A nanobody against an Acidobacteriota PDZ domain-containing protein

The target was a PDZ domain-containing protein from an Acidobacteriota bacterium, possibly just one domain of the full protein. The binder was a 118-residue nanobody (VHH).

Target sequence: MRTRTLSVVIAAVSFLIVTAHADDKKPKCTTPPAECERIIRQMLSGRRYLGVQLQELNPGLSVKSVVEEGPADRANLRPGDRFMAVNGKSTKDATIQDFKKILTDAKETGRLWIIVQRDGILKKIELRMEPYTKAQIDKIVAQHLAEAHAIVASAPPQP

Starting nanobody: EVQLQASGGGLVQPGGSLRLSCAASGITVSTYAMSWYRQAPGKQREVVATILSSGKTIYQDSVEGRFTISRDMAKNTVYLQMNSLKPEDTAVYFCNAFRLGGEVEDYWGQGTQVTVSS

A model of the two together, with the target as the first chain:
């Protein structure tokens, strides 16, 4: 398993990397499947998410992708949107760390108002970050077990 | 109780200038994100410019360099200086005050018409 991928899942209160873009070969997870499932469920429990993958523009941030049917998707954030402000703070020159701090400050209500620039036009987007549902957590766990534990699945069978 | 009074619209030739004013009462403009929106016939309302509580400004690409948003805290008023006006700038312009407090505060002024025509 790639350290960067695990760090993003663990570190982000507010966004989930949903991507198959870069790497056909994922690092294998060495944690036993049941323990890995427990860790993932514990990390996602009670957290709010925005449902975007960010891209650093140096300076600034844009939407690389959105989680299908997640808060960002439903609020009409789209790939290529450049973040100009979030909750009254300028994000025109923001780093990912600046953005994460803004989301952390909003964790009580989950409410975000966002100004993006899309194709030269400013758009105001209001949304609420949401807790992960059980179904979403189940899907994330199932994907991880299927993709990262293939070597475990090829171990000698038990009757 | 909160009122945003927009004024300064009118008819102007291409290349001309106008200054829109938004006088606020019931709020202090420096604690809000103050925006100018516009709505052209048949189009959705869009953000043109915003001045954040910090004083930092954000512009739509099509107006950057031509429009300037500013505020006068003594007069509790927000301005939009519009220079080098184009027919594409023809719209009703609206003032907006927005803040995330304990509840969402989202106040709107009535519109002022800007028409750029030869």
């Amino acid at each position: 398993m790639r350290t960067r991928t695990l760090s993003v899942v663990i570190a982000a209160v507010s966004f989930l990397i949903v991507t198959a873009h870069a790497d056909d070969k994922k690092p294998k997870c060495t944690t036993p499947p049941a323990e890995c499932e427990r860790i993932i469920r514990q990390m996602l429990s009670g957290r709010r998410y925005l449902g975007v993958q960010l891209q650093e523009l140096n300076p600034g941030l844009s939407v690389k992708s959105v989680v299908e049917e997640g808060p960002a998707d439903r609020a009409n954030l789209r790939p290529g949107d450049r973040f100009m402000a979030v909750n009254g703070k300028s994000t025109k020159d923001a780093t990912i760390q600046d953005f994460k701090k803004i989301l952390t400050d909003a964790k009580e209500t989950g409410r975000l108002w966002i100004i993006v620039q899309r194709d030269g036009i400013l758009k105001k987007i209001e949304l609420r970050m949401e807790p992960y549902t059980k179904a979403q957590i189940d899907k994330i766990v199932a994907q991880h077990l299927a993709e990262a534990h293939a070597i475990v699945a090829s171990a000698p069978p038990q009757p | 109780e909160v009122q945003l009074q927009a004024s300064g619209g009118g008819l102007v030739q291409p290349g001309g200038s106008l200054r829109l004013s938004c006088a606020a009462s019931g709020i202090t403009v420096s604690t809000y994100a103050m925006s100018w929106y516009r709505q052209a016939p048949g189009k959705q309302r869009e953000v043109v410019a915003t001045i954040l509580s910090s004083g930092k400004t954000i512009y739509q690409d099509s107006v950057e360099g031509r429009f300037t948003i500013s505020r006068d805290m003594a007069k509790n008023t927000v301005y939009l200086q519009m220079n080098s006006l184009k027919p594409e700038d023809t719209a009703v312009y609206f003032c907006n005050a927005f803040r995330l407090g304990g509840e969402v505060e989202d106040y709107w002024g009535q519109g002022t018409q800007v028409t750029v025509s030869s």

The site on the target consisted of strands and adjoining loops. The strands presented hydrophobic side chains (Met84, Ala85, Trp113, Ile115, Ile121, Leu122) along with polar and charged ones (Arg111, Gln117, Lys124, Glu126), while the loops supplied Gly88, Ser90, Lys92 and Gly120. Numbering is sequential along each chain and follows no antibody scheme.

All structures and binding effects here were computed by a predictive model, and none was measured. Each variant was built from and compared with the best design up to that point, called the reference. Replacements always refer to nanobody residues.

1. With Ala33→Phe in place, the binder was predicted to fall far behind the reference, the starting nanobody. Ala33 in CDR1 had rested against the target's Trp113, and the variant could not be placed reliably on the target. A methyl group apparently suited that spot better than a bulky ring. Alanine stayed.

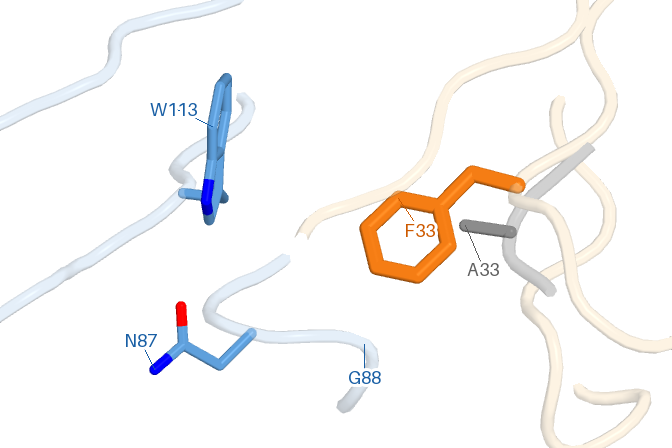
Ala33→Phe near target Asn87, Gly88 and Trp113, with the old side chain gray, the new one orange and target residues blue, as in all close-ups. The close-ups each come from a single predicted structure, whose polar contacts are dashed; the text counts only contacts that most of the models share.

2. Introducing Asp106→Phe greatly loosened the modelled grip, leaving no dependable binding mode. This CDR3 aspartate had formed a salt bridge with target Lys124 while sitting near the like charge of Glu126. Phenylalanine removed both the attraction and the repulsion, and a large nonpolar ring was probably a poor neighbor for those charged groups. It was discarded.

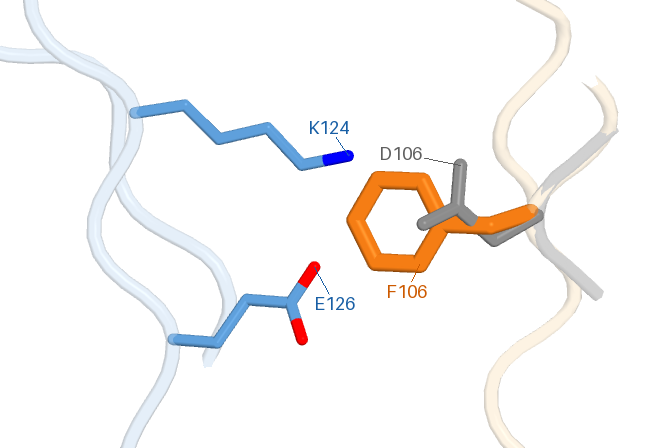
Asp106→Phe laid onto the reference's pose, with target Lys124 and Glu126.

3. Ile58→Gln + Leu100→Ile + Asp106→Glu sharply weakened predicted binding, and the complex became uncertain. Ile58 in CDR2 had covered target Met84, Ala85 and Leu122, Leu100 in CDR3 had touched Arg111 and Trp113, and Asp106 had paired with Lys124. A polar amide on a hydrophobic patch was a plausible culprit, but altered branching at 100 or the longer acid at 106 could also have hurt. None was kept.

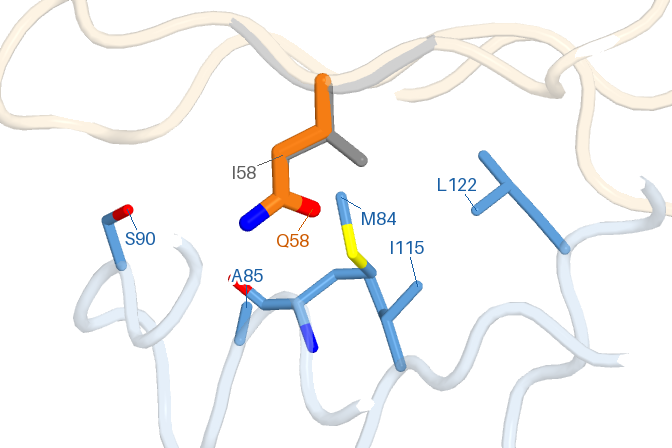
Ile58→Gln laid onto the reference's pose, with target Met84, Ala85, Ser90, Ile115 and Leu122.

4. Thr50→Val + Lys56→Tyr + Tyr59→Ile, all in CDR2, made the nanobody a better binder in the model. Val50 met target Ile115 as threonine had, but with a methyl replacing the hydroxyl, a sensible match for a hydrocarbon partner. Tyr56 kept the contact with Ser90, and Ile59, like the tyrosine before it, only grazed Gln117 and Leu122.

Elsewhere, target Lys124 left the binder's Asp106 and Phe98 and hydrogen-bonded to Ser35 and Tyr37, so the Asp106 salt bridge was evidently dispensable here. Leu100 also lost touch with Trp113. No single replacement could be credited, and all three entered the new reference.

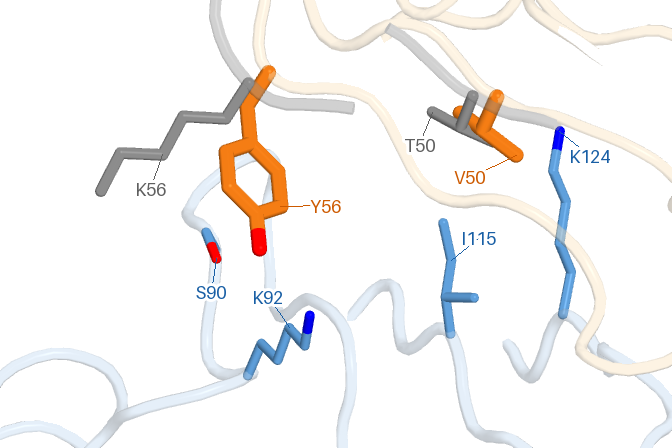
Lys56→Tyr and Thr50→Val, with target Ser90, Lys92, Ile115 and Lys124.

5. Carrying Val104→Arg, the binder was predicted to outbind the reference. Valine at this CDR3 position had only brushed target Arg111 and Glu126, whereas arginine lay against Glu126 and formed a salt bridge with it. That long, positive side chain was the likely source of the gain. Phe98 regained Lys124 and Leu100 regained Trp113, while Ser35 and Tyr37 lost their bonds to Lys124. Arg104 was carried forward.

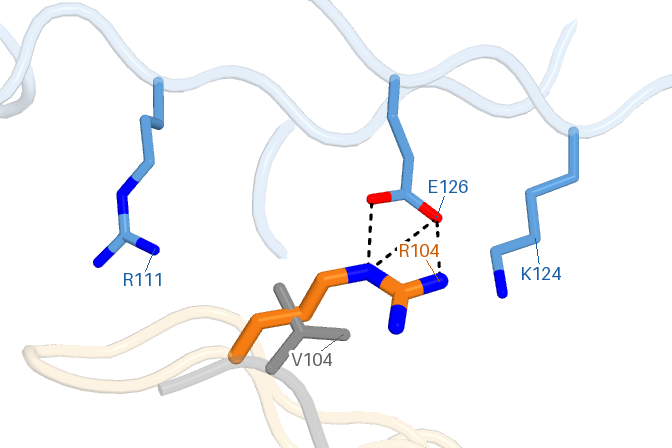
Val104→Arg, with target Arg111, Lys124 and Glu126.

6. Grafting Leu52→His onto the reference cost much of its predicted grip, and no convincing complex emerged. Leu52 in CDR2 had nestled against target Ala85, Gly88 and Ser90. These small residues presumably let a flexible aliphatic side chain sit close to the backbone, where a flat, polar imidazole fitted less well. Leucine remained.

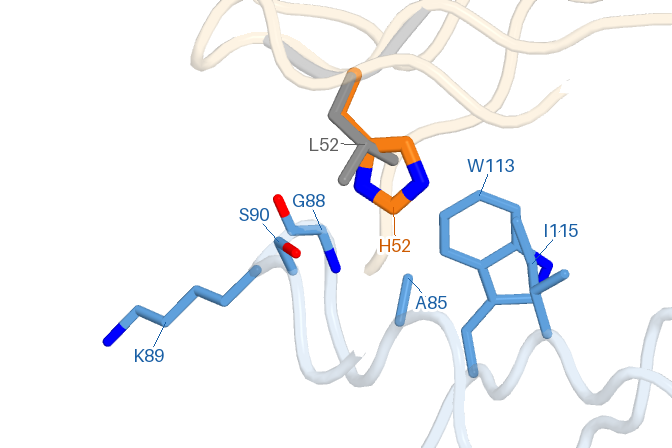
Leu52→His laid onto the reference's pose, with target Ala85, Gly88, Lys89, Ser90, Trp113 and Ile115.

7. Tyr56→Thr had little effect on computed binding. In the current reference, tyrosine lay along target Ser90 and Lys92, while the shorter threonine scarcely reached Ser90. Losing that contact so cheaply suggested that the ring contributed little. With nothing gained, Tyr56 stayed.

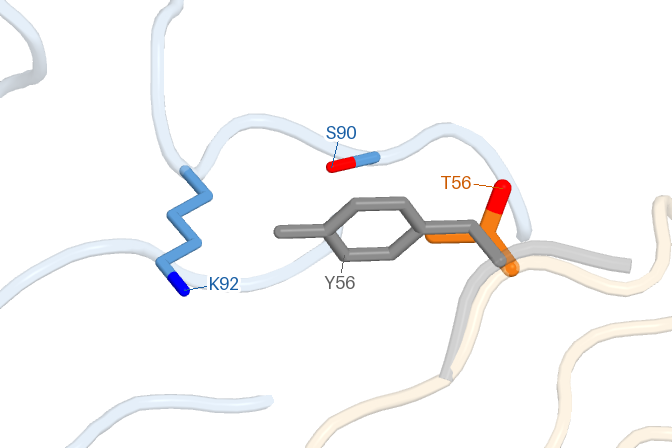
Tyr56→Thr, with target Ser90 and Lys92.

8. Leu52→Ile + Phe98→Gly + Leu100→Lys made the predicted binding far worse, with no trustworthy placement. Leu52 had fitted against target Ala85, Gly88 and Ser90, Phe98 in CDR3 against Trp113, Lys124 and Glu126, and Leu100 against Arg111, Leu112 and Trp113. The variant moved a branch point, removed a ring and put a positive charge where Arg111 could repel it. Any of these might have done the damage, and all were dropped.

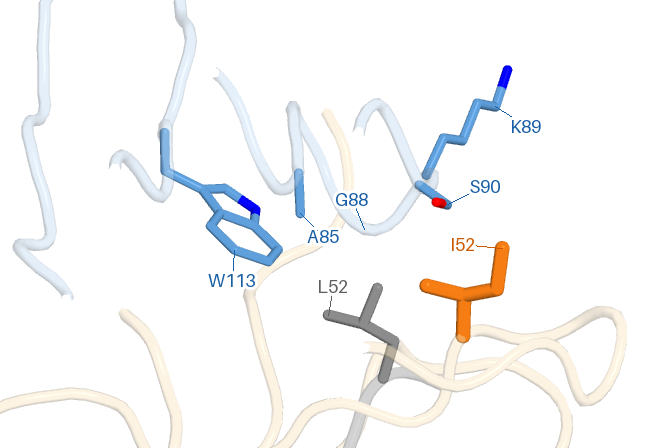
Leu52→Ile, with target Ala85, Gly88, Lys89, Ser90 and Trp113.

9. With Gly102→Asp, the binder appeared in the model to outperform the reference. Both glycine and aspartate at this CDR3 position made only glancing contact with target Arg111. Lys124 returned to the binder's Ser35 and Tyr37 and left Phe98, and Leu100 slipped off Trp113. A loose attraction to Arg111 or a stiffer loop may have helped, but no new salt bridge appeared and the contacts did not clearly explain the gain. This variant became the reference.

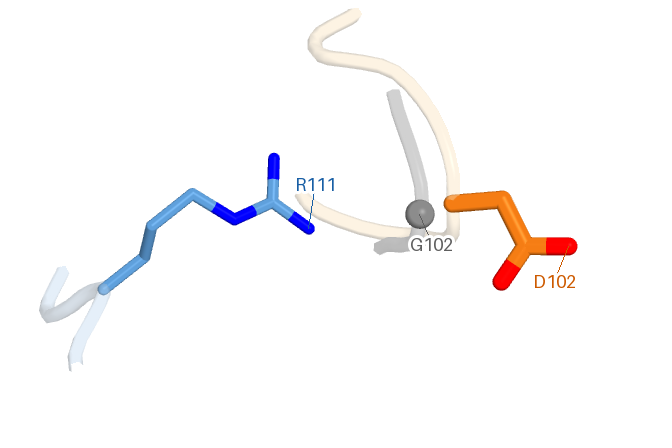
Gly102→Asp, with target Arg111.

10. Adding Ala33→Phe + Tyr56→Ile + Ile59→Leu loosened the predicted grip considerably. Phe33 touched target Gly88 as well as Trp113, Ile56 kept Ser90 but lost Lys92, and Leu59 remained peripheral. In the framework, Glu46 reached target Ile121, and Asp61 traded its backbone hydrogen bond with Gly120 for one with Gln117 and a salt bridge to Arg82. The new contacts did not translate into a better result. Phe33 was the main suspect, given its effect alone in variant 1, and the reference stood.

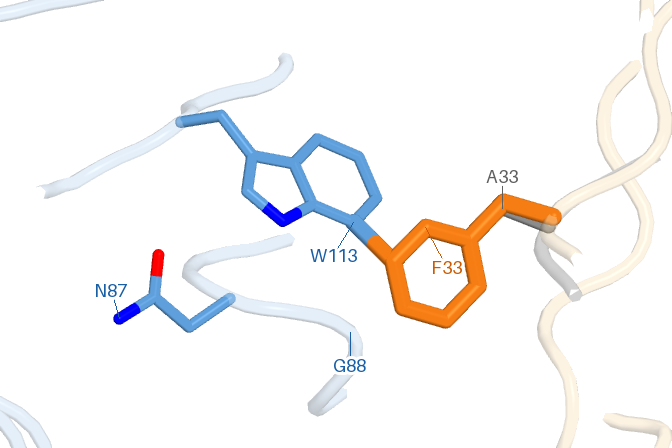
Ala33→Phe, with target Asn87, Gly88 and Trp113.

11. Tyr56→Phe left predicted binding essentially unchanged. The ring still lay against target Ser90 and Lys92, so the hydroxyl seemed unnecessary, consistent with the tolerance of threonine here. The binder's Asp61 gained a salt bridge to Arg82 and further contact with Gln117, without evident benefit. Tyrosine was retained.

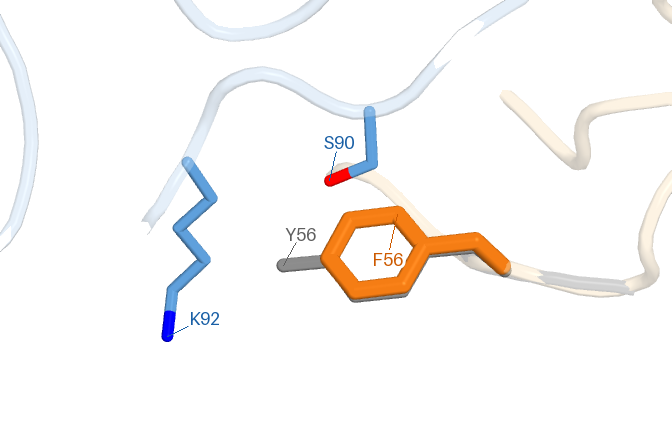
Tyr56→Phe, with target Ser90 and Lys92.

12. Phe98→Arg made the nanobody a much poorer binder in the model, which could not settle on a complex. Phe98 had sat against target Trp113 and Glu126. Arginine might in principle have paired with the glutamate, but it removed the phenyl ring beside the tryptophan and brought a positive charge near Lys124. The position seemed to need a nonpolar ring more than a charge partner, and Phe98 stayed.

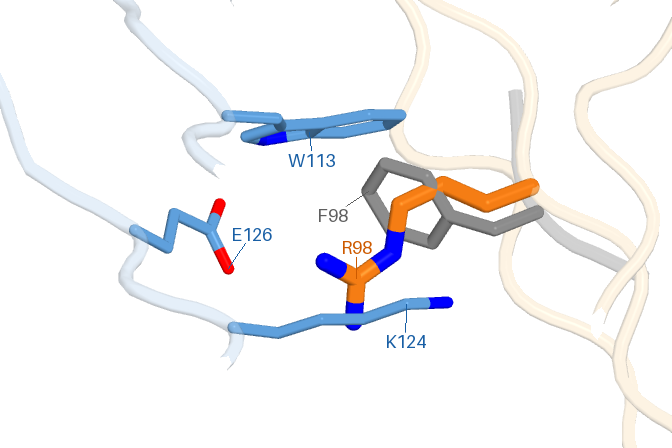
Phe98→Arg, with target Trp113, Lys124 and Glu126.

13. With Ser54→Asp + Arg104→Ile + Glu105→Asp, the binder was predicted to underperform the reference by a wide margin. Positions 54 and 105 had no consistent target contact before or after. Ile104 gave up the salt bridge to target Glu126 and merely skimmed Arg111. The binder's Asp106 now sat near the like-charged Glu126, and Ser35 and Tyr37 lost Lys124. Removing the arginine was the likeliest cause, mirroring variant 5, though it was not isolated here. The set was rejected.

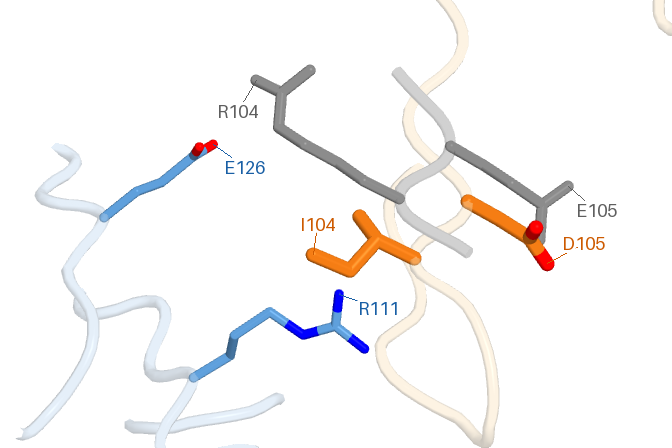
Arg104→Ile and Glu105→Asp, with target Arg111 and Glu126.

14. Putting Leu100→Tyr into the reference left its modelled grip about the same. Leucine had touched target Arg111, and the larger tyrosine also reached Trp113. The binder's Glu46, Ile59 and Asp61 gained contacts with Ile121, Gln117 and Arg82, respectively, while Ser35 and Tyr37 let go of Lys124. These shifts may have cancelled out, or simply mattered little. Leu100 was kept.

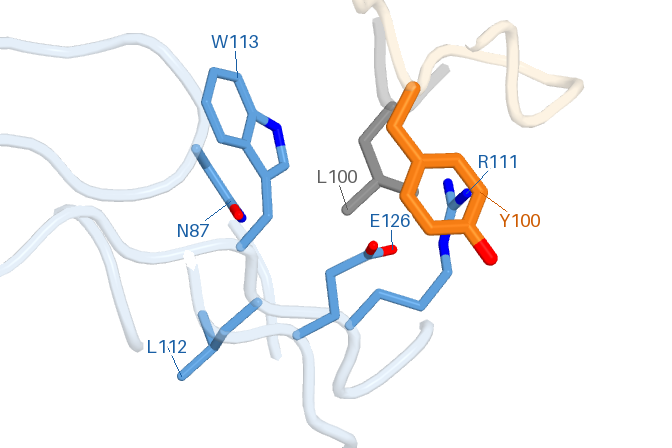
Leu100→Tyr, with target Asn87, Arg111, Leu112, Trp113 and Glu126.

15. Phe98→Val severely weakened predicted binding and yielded no reliable complex. Valine was still hydrophobic but probably too short to replace the ring against target Trp113 and Glu126. Together with the arginine and glycine variants, this suggested that aromatic size and shape mattered here. The reference was unchanged.

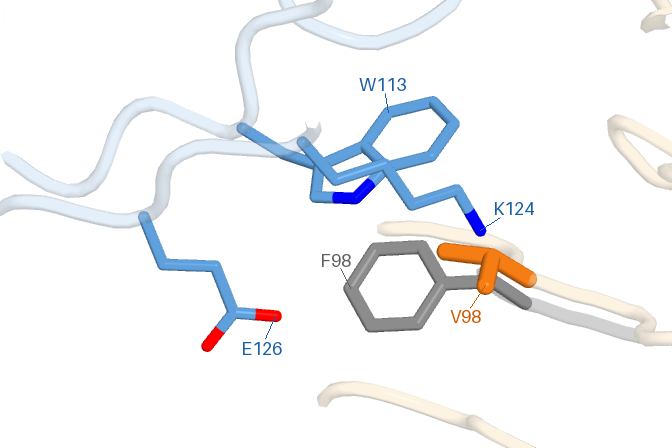
Phe98→Val, with target Trp113, Lys124 and Glu126.

The best design overall was variant 9, carrying Thr50→Val + Lys56→Tyr + Tyr59→Ile + Gly102→Asp + Val104→Arg. It was predicted to bind far better than the starting nanobody, with a confidently modelled interface.

Final nanobody: EVQLQASGGGLVQPGGSLRLSCAASGITVSTYAMSWYRQAPGKQREVVAVILSSGYTIIQDSVEGRFTISRDMAKNTVYLQMNSLKPEDTAVYFCNAFRLGDEREDYWGQGTQVTVSS

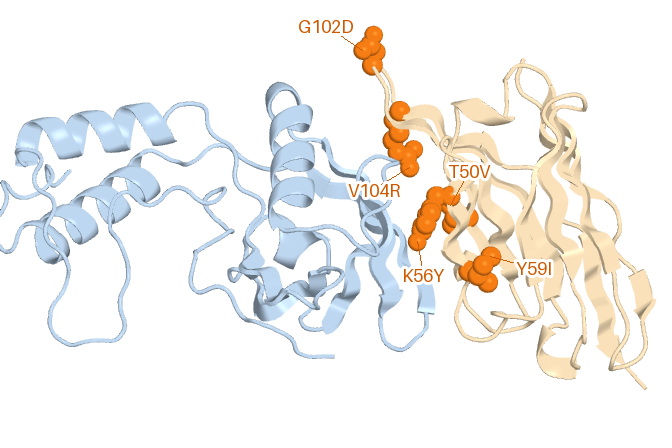
The final complex, with the target pale blue, the binder pale orange and side chains that differ from the start as orange spheres.

For this target, the predictions favored a small Ala33 and an aromatic Phe98 against target Trp113, Leu52 against Ala85, Gly88 and Ser90, and a positive Arg104 paired with Glu126. Val50 and Ile58 covered the hydrophobic patch of Met84, Ile115 and Leu122, although neither was tested alone. Asp102 was favored for unclear reasons. Framework residues Val47, Gln60 and Asp61 extended the interface toward target Gln117 and Gly120 to Leu122, while the bonds from Ser35 and Tyr37 to Lys124 came and went without tracking the outcome.

There was latitude at position 56 (tyrosine, phenylalanine or threonine) and position 100 (leucine or tyrosine). The predictions argued against a bulky ring at 33, histidine at 52, losing the ring at 98, phenylalanine at 106 and giving up the positive charge at 104.